The target is thiamine-phosphate synthase from Chloroflexota.

Target sequence: MNIEMMNNPILCLVTNGKRTSGRDLGFIVNEAISGGVNMIQFRDKDATEPEKLKMARNLRELAKDRAAFIVNGDVDLAKEIGADGIHFPERQIFDGPIDNLKENFLIGKSVHSFESAAKATSEGMNYLMIGTIFPSASHPNGPVSGTGIIEESHRNIPIPIIGIGGITEANCLQVMKAGAAGIAVIGAISEADSPKRAAHDILEALESSKV

Starting minibinder sequence: MLKEFAKNHPPNQLLIAQIFLIRLKKLVKKDGKGVKEAAKDLRELVKEMLDEKEKEKFLKKIDKLVEEWKKKQ

Computed backbone of the complex, before any changes:
């Protein structure tokens, strides 16, 4: 286990095979981890099952003892590759006892309101991902919550919260001050000229709340 | 008193502790090397960084896992 992970805020990269600026996803993930990413959420909506399995195995090995490796949505994949956790999209229904999954996996869920955050907590989630916090390229005209939803949830919900959506080096400190355990990004790292430098700069901004 | 809601530890440390507990459990199941070192590191994090309620819960789970590992030796 890497003790340095214990002292850092959570910096999560959510993967997107189409948002790499034409580069290999393994390169992106390796550089991101080298820059300070300590959690990878593997998300691939477009790959065939064999392609997804091959990629997930490769990225899992890259992350191994450097970062937590979480699989988005695909419970069978998470079991097959021995992921650290499973993250459920907000609209995904898991048809089975969550306690059985928690024996071997950290379980998280995406939510967008205090009510859905409270419900996911009562269902036994270990952590929540709350978004969209700021305007983002993924949802340029969609609703944004601001940091207030994180503040309310942190005050009232006993499990860790990760903020997602529109978070950058310039605004990530606000998310931490609201009580988040960390943040998640996609393009801010995966589409940067240097994913390593982008991750480093975000991590330094996150850590400035400690001063 | 708002201590219970404000928590006396950074919220990222609870999540990190949960990840390391899952990894420790998997290490014990594999009868892997480094169980004692991993357990020691996790106990130190838990004792230093988590509030009394979470600390007690984690220490009990860590003790159980280490005892399970010892029985396999």
């Amino acid at each position: 286990m890497n003790i340095e992970m214990m002292n850092n805020p959570i910096l999560c990269l959510v993967t997107n095979g189409k948002r790499t600026s034409g580069r290999d996803l393994g390169f992106i993930v390796n550089e991101a981890i080298s820059g300070g990413v300590n959690m990878i959420q593997f998300r691939d909506k477009d790959a065939t099952e064999p392609e997804k399995l091959k990629m997930a195995r490769n990225l899992r090995e890259l992350a191994k003892d450097r970062a937590a490796f979480i699989v988005n949505g695909d419970v069978d994949l998470a079991k097959e590759i021995g992921a650290d956790g499973i993250h459920f999209p907000e609209r995904q229904i898991f048809d089975g006892p969550i306690d059985n999954l928690k024996e071997n996996f950290l379980i998280g869920k995406s939510v967008h309101s205090f009510e859905s955050a409270a419900k996911a907590t009562s269902e036994g989630m270990n952590y929540l991902m709350i978004g969209t916090i700021f305007p983002s390229a993924s949802h340029p005209n969609g609703p944004v919550s601001g940091t207030g939803i994180i503040e309310e949830s942190h005050r009232n919900i006993p499990i860790p919260i990760i903020g997602i959506g529109g978070i950058t080096e310039a605004n990530c400190l606000q998310v931490m001050k609201a009580g988040a355990a960390g943040i998640a990004v996609i393009g801010a790292i995966s589409e940067a000229d240097s994913p390593k430098r982008a991750a480093h700069d975000i991590l330094e901004a996150l850590e400035s709340s400690k001063v | 008193m708002l201590k219970e809601f404000a928590k006396n530890h950074p919220p990222n440390q609870l999540l990190i502790a949960q990840i390391f507990l899952i990894r420790l459990k998997k290490l014990v199941k594999k009868d892997g090397k480094g169980v004692k070192e991993a357990a020691k590191d996790l106990r130190e994090l838990v004792k230093e960084m988590l509030d009394e309620k979470e600390k007690e819960k984690f220490l009990k789970k860590i003790d159980k896992l280490v005892e399970e590992w010892k029985k396999k030796q």

Every structure and every effect on binding described here comes from computation, not from an experiment.

With K26R, the binder is expected to bind about as tightly as the starting design. Lys26, on the binder's second helix, hydrogen-bonds to the backbone of the target's Ala83. Arginine keeps that bond, adds others to the backbones of Gly82 and Asn104, and forms a salt bridge with Asp84. It also comes close to the target's Arg60, where repulsion may cancel the gains. The starting design remains the incumbent, the best so far and the one each new variant is made from.

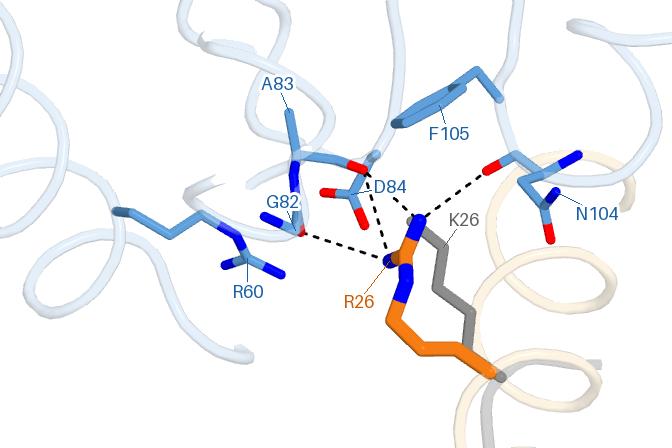
K26R, with the old side chain in gray, the new one in orange, and target residues including Arg60, Ala83 and Asp84 in blue. In every panel, a dashed line is a polar contact in that particular model; the text counts only contacts that most of the models share.

Computed against the incumbent, K7Y comes out flat for binding. Neither lysine nor tyrosine makes a lasting contact with the target from this spot on the first helix, so the aromatic ring probably has nothing to work with.

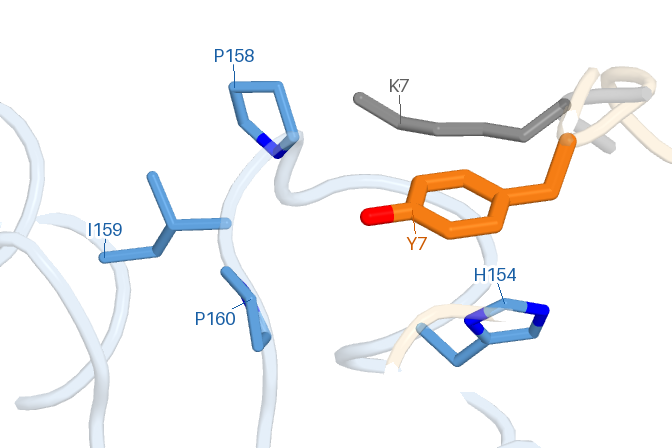
K7Y, shown with the target's His154, Pro158, Ile159 and Pro160.

For the D41E variant, we'd expect binding on par with the incumbent's. Asp41, on the binder's third helix, rests against the target's Ile3, while the longer glutamate only grazes it. An acidic side chain is no natural partner for isoleucine, so there may have been little to lose.

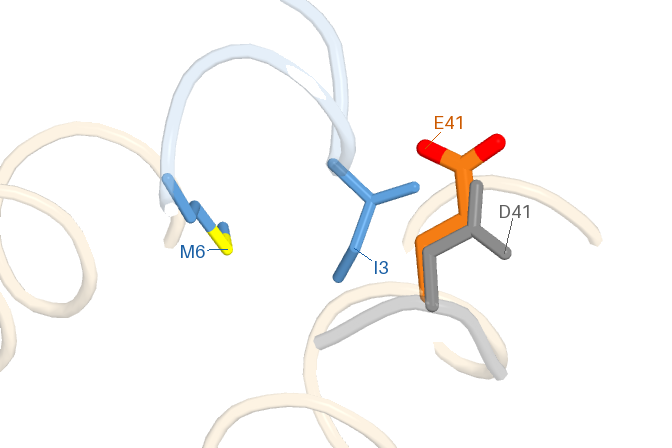
D41E, shown with the target's Ile3 and Met6.

With R23Y, the binder is expected to bind far less tightly. Arg23, on the second helix, forms a salt bridge with the target's Asp84 and hydrogen-bonds to the backbones of Lys64 and Ala67, despite the like charge of Arg60 nearby. With tyrosine there, the binder can't be placed reliably on the target. A neutral ring with a single hydroxyl probably can't replace arginine's charge and spread of hydrogen-bond donors.

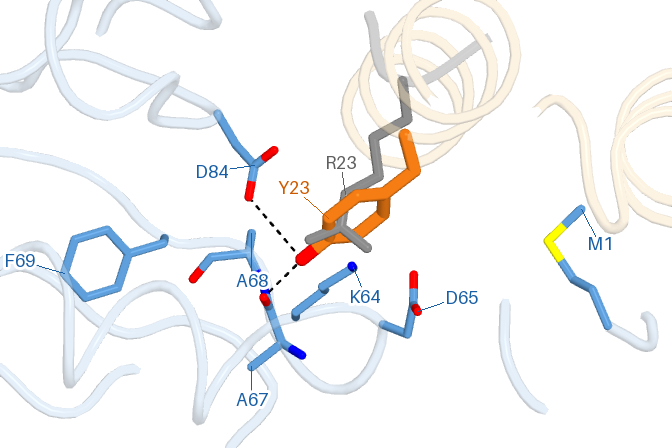
R23Y, with target residues including Lys64, Asp65, Ala67 and Asp84.

The computed effect of L15Y is negative for binding, relative to the incumbent. The binder's Leu15 reaches from the second helix into a hydrophobic patch formed by the target's Ile10, Leu106, Tyr127, Pro160 and Ile162. Tyrosine keeps only Ile10 and Leu106. The binder shifts, and although its Ile22 gains a contact with Leu106, its Pro11, Asn12 and Leu14 all lose packing. The larger, polar-tipped ring seems a poor fit for the space.

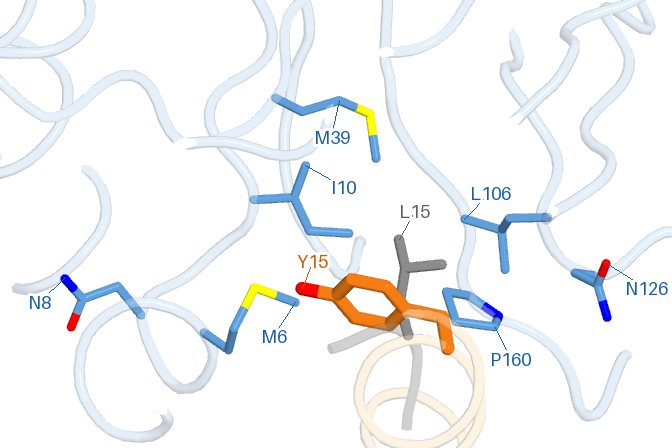
L15Y, with target residues including Ile10, Leu106 and Pro160.

For the L24R variant, we'd expect much weaker binding than the incumbent's. Leu24, on the second helix, only brushes the target's Met1, yet the arginine version yields no trustworthy model of the complex. That faint contact doesn't explain the drop. Leucine may instead help the binder's own helices pack together.

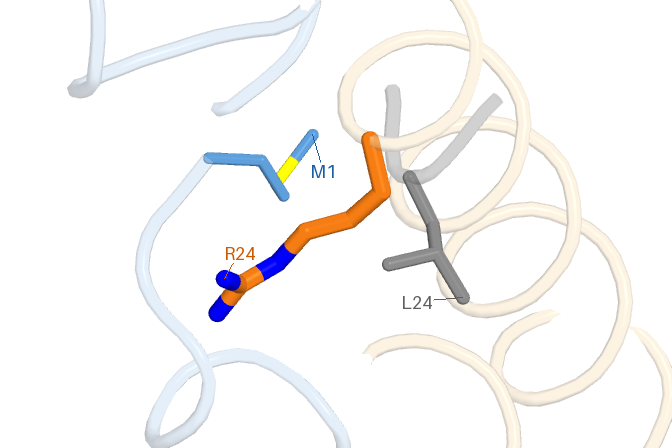
L24R, shown with the target's Met1.

With F20I, the binder is predicted to hold on just about as tightly. Phe20, on the second helix, lies against the target's Met1, Met5 and Met6. Isoleucine keeps Met1 and Met6, while the binder's Leu15 loses touch with the target's Ile162. Methionines are flexible and may simply adapt to a smaller hydrophobic partner.

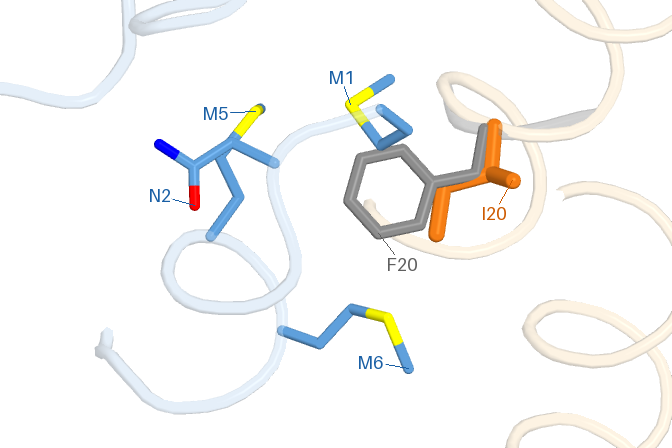
F20I, shown with the target's Met1, Asn2, Met5 and Met6.

Computed against the incumbent, K25Y is a loss for binding. Lys25, on the second helix, hydrogen-bonds to the backbone of the target's Glu103, whereas tyrosine just leans on that residue. The binder shifts and picks up some packing, but its Arg23 loses the bond to the target's Lys64, its Lys29 the bond to Asn104, and its Leu15 the contact with Ile162. Trading hydrogen bonds for packing appears to be a poor deal along this polar stretch.

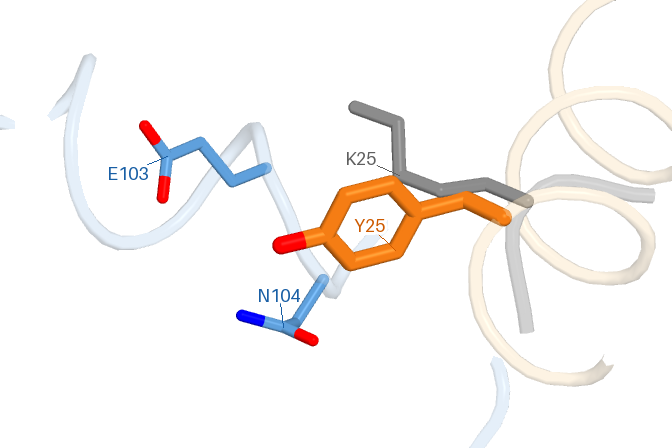
K25Y, shown with the target's Glu103 and Asn104.

For the K26M variant, we'd expect binding to be far weaker than the incumbent's. Methionine is long and flexible like lysine, but it has no charge and can't donate the hydrogen bond to the backbone of the target's Ala83. No dependable bound arrangement emerges. Since arginine is tolerated here, the positive, hydrogen-bonding tip is probably what counts.

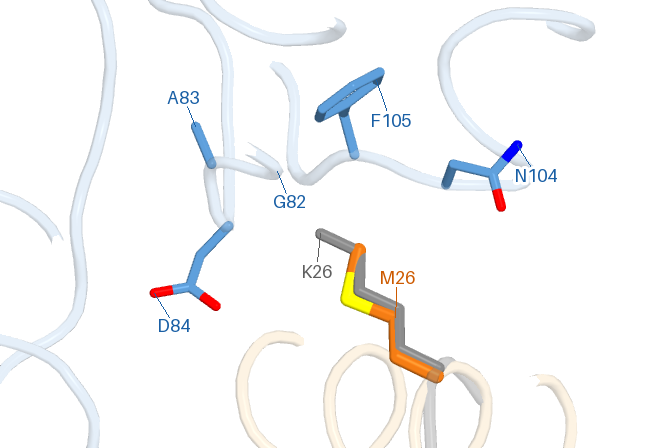
K26M laid onto the earlier design's pose, with target residues including Gly82, Ala83 and Asp84.

With F20L, the binder is expected to bind about as tightly as the incumbent. Of phenylalanine's methionine partners on the target, leucine retains only Met1. Elsewhere, the binder's Ile19, Ile22 and Lys26 gain packing, while its Leu15 loses the target's Ile162. Together with F20I, this suggests that position 20 doesn't need an aromatic ring.

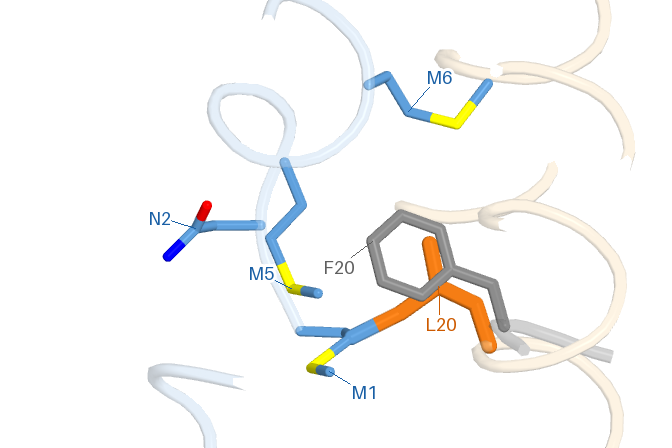
F20L, shown with the target's Met1, Asn2, Met5 and Met6.

The computed outcome for L15S is strongly negative for binding. Small, polar serine replaces the leucine that sits among the target's Ile10, Leu106, Tyr127 and their neighbors, and the binder's placement becomes uncertain. With tyrosine also faring poorly, this patch seems to call for a nonpolar side chain of about leucine's size.

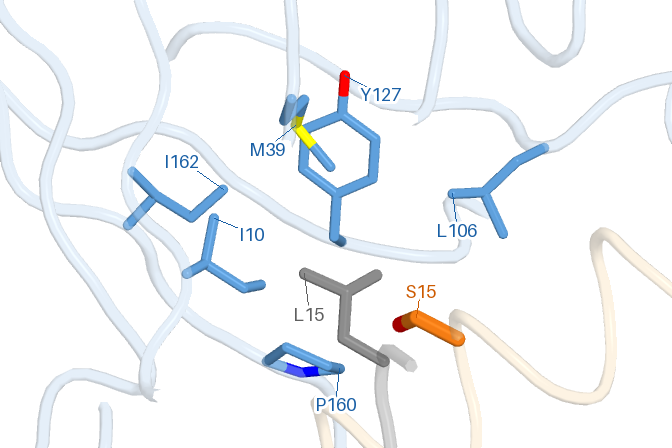
L15S, with target residues including Ile10, Leu106, Tyr127 and Pro160.

For the N12L variant, we'd expect stronger binding than the incumbent's. Asn12, early in the second helix, hydrogen-bonds to the backbone of the target's Asn8 and touches Pro9 and Ala181. Leucine gives up the hydrogen bond and settles against Ile10 and Ala181, nonpolar partners that plausibly suit it better.

The binder also shifts, bringing its Leu2, Lys3 and Phe5 against the target's Glu207, Asn7 and Pro9, respectively, while its Pro11, Leu14 and Leu15 shed some packing. The gain may owe something to this new seating as well as to leucine itself. The N12L variant becomes the incumbent.

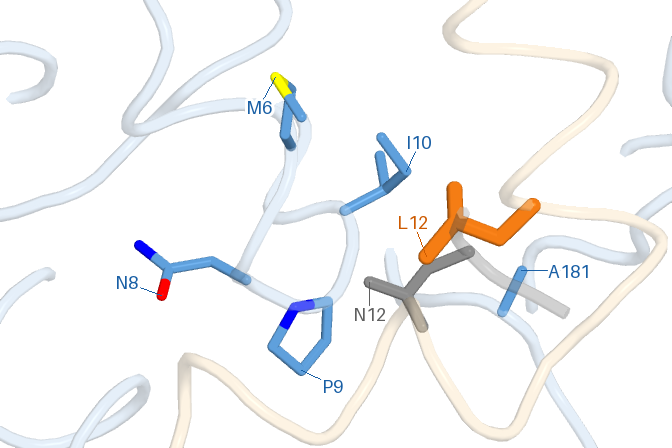
N12L, with target residues including Asn8, Pro9, Ile10 and Ala181.

With K26Y, the binder is expected to bind much less tightly than the new incumbent, in which Lys26 hydrogen-bonds to the backbones of the target's Gly82 and Ala83. Tyrosine finds no stable partner, and the binder's Arg23 loses its bond to the target's Lys64. As with methionine, the likely problem is the missing positive group facing those backbone oxygens.

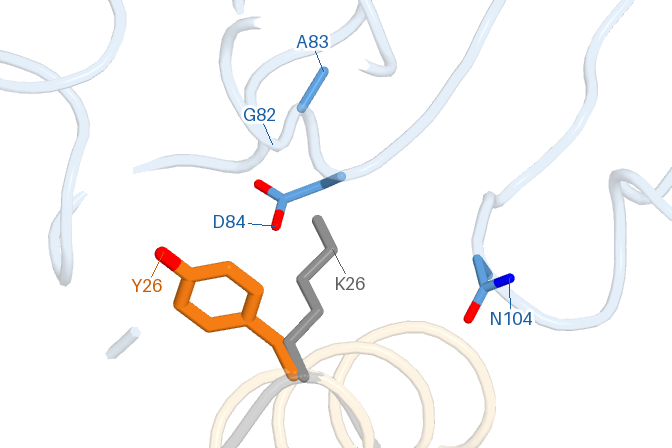
K26Y, shown with the target's Gly82, Ala83, Asp84 and Asn104.

Computed against the incumbent, K29T is neutral for binding. Lys29, late in the second helix, hydrogen-bonds to the target's Asn104, and the shorter threonine makes no consistent contact. This bond looks dispensable, perhaps because water satisfies both partners about as well.

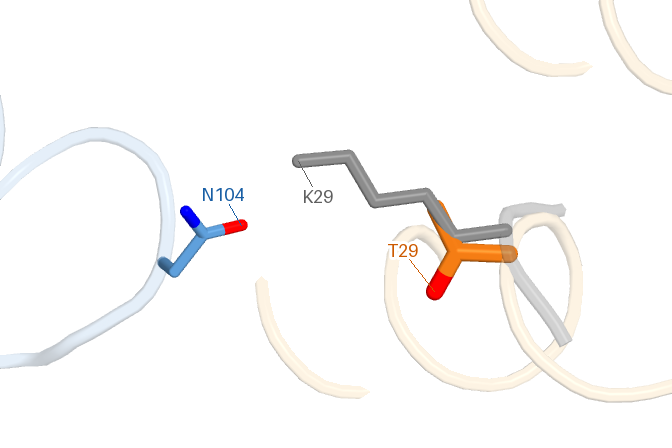
K29T, shown with the target's Asn104.

For the K3N variant, we'd expect binding to match the incumbent's. Lys3, in a loop at the start of the binder, sits against the target's Asn7, and asparagine does the same. The contact apparently doesn't depend on lysine's charge or length.

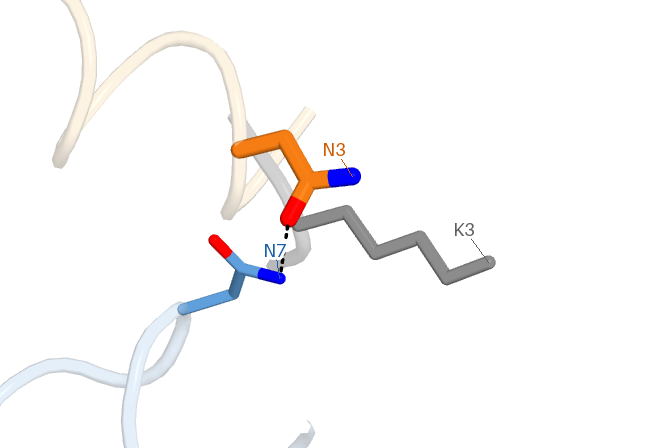
K3N, shown with the target's Asn7.

With P11I, the binder is predicted to bind less tightly. Pro11, at the head of the second helix, nestles against the target's Pro158, Ile159 and Pro160, and isoleucine keeps all of these. The visible loss is at the binder's nearby His9, which gives up a hydrogen bond to the backbone of the target's Gly179 and its packing against Ala181. Proline may help position that binder loop, though this needn't be the cause of the drop.

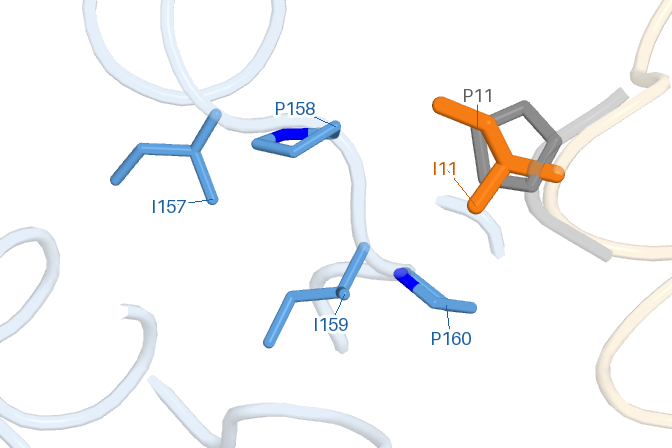
P11I, shown with the target's Ile157, Pro158, Ile159 and Pro160.

Computed against the incumbent, I19F is positive for binding. Ile19, midway along the second helix, touches only the target's Leu106 in this design. Phenylalanine keeps that contact and extends to Met5, Met6, Ala68 and Asp84, suggesting that the ring fills space isoleucine leaves empty. The binder's Leu15 also picks up the target's Asn126, and its Phe20 picks up Asn2 and Met5, while its Arg23 comes away from Met1. I19F is carried forward alongside N12L.

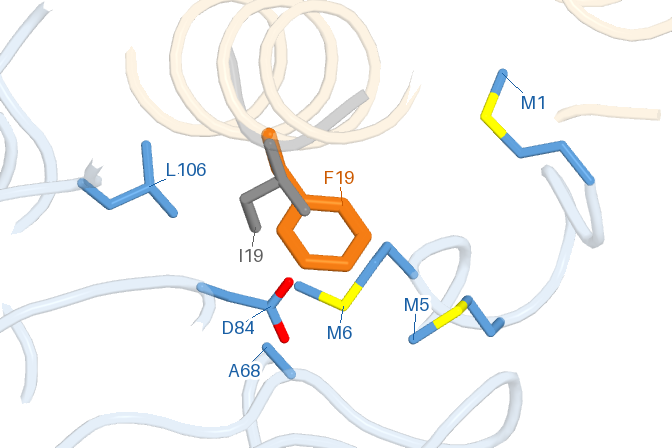
I19F, with target residues including Met5, Met6, Ala68, Asp84 and Leu106.

For the P11D variant, we'd expect binding on par with this incumbent's. Aspartate keeps proline's contacts with the target's Ile159 and Pro160 but not Pro158. The binder's His9 loses its bond to the target's Gly179 and its packing against Ala180 and Ala181. Since similar His9 losses accompany P11I, the contacts don't explain why aspartate is tolerated and isoleucine isn't. Proline stays.

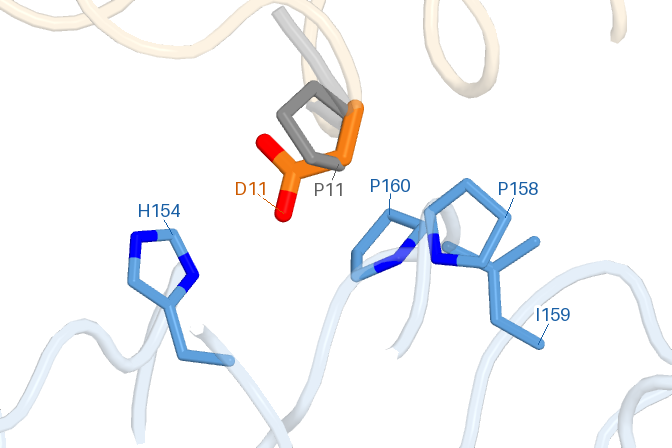
P11D, shown with the target's His154, Pro158, Ile159 and Pro160.

The best design overall carries N12L and I19F. Its interface is modelled with confidence, and it is predicted to bind far better than the starting design.

Final sequence: MLKEFAKNHPPLQLLIAQFFLIRLKKLVKKDGKGVKEAAKDLRELVKEMLDEKEKEKFLKKIDKLVEEWKKKQ

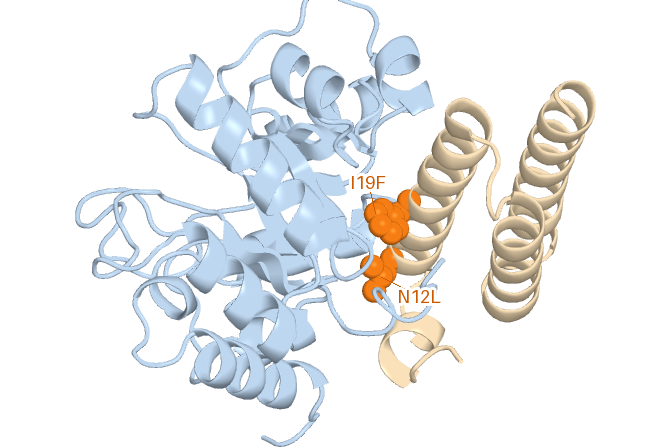
The whole final complex, with the target in pale blue, the binder in pale orange, and the binder's changed side chains, Leu12 and Phe19, as orange spheres.

For this target, the predictions favor a binder whose second helix offers a hydrophobic stretch followed by a positively charged one. In the hydrophobic stretch, they favor leucine at 12 against the target's Ile10 and Ala181, leucine at 15 against Leu106, Tyr127 and Pro160, and phenylalanine at 19 among Met5, Met6, Ala68 and Leu106. Size appears to matter site by site: a ring helps at 19, while both bulky tyrosine and small serine are best avoided at 15.

In the charged stretch, the predictions favor long, positive side chains that can hydrogen-bond to the target's backbone. That means arginine at 23, which in the final model also forms salt bridges with the target's Asp65 and Asp84, lysine at 25, and lysine or arginine at 26. They argue against tyrosine at any of these positions, methionine at 26, arginine in place of the binder's Leu24, and isoleucine in place of its Pro11. Binder positions 3, 7, 29 and 41 tolerate the changes tried, as does 20 with smaller hydrophobic residues, but none of those changes brings a clear predicted gain in binding.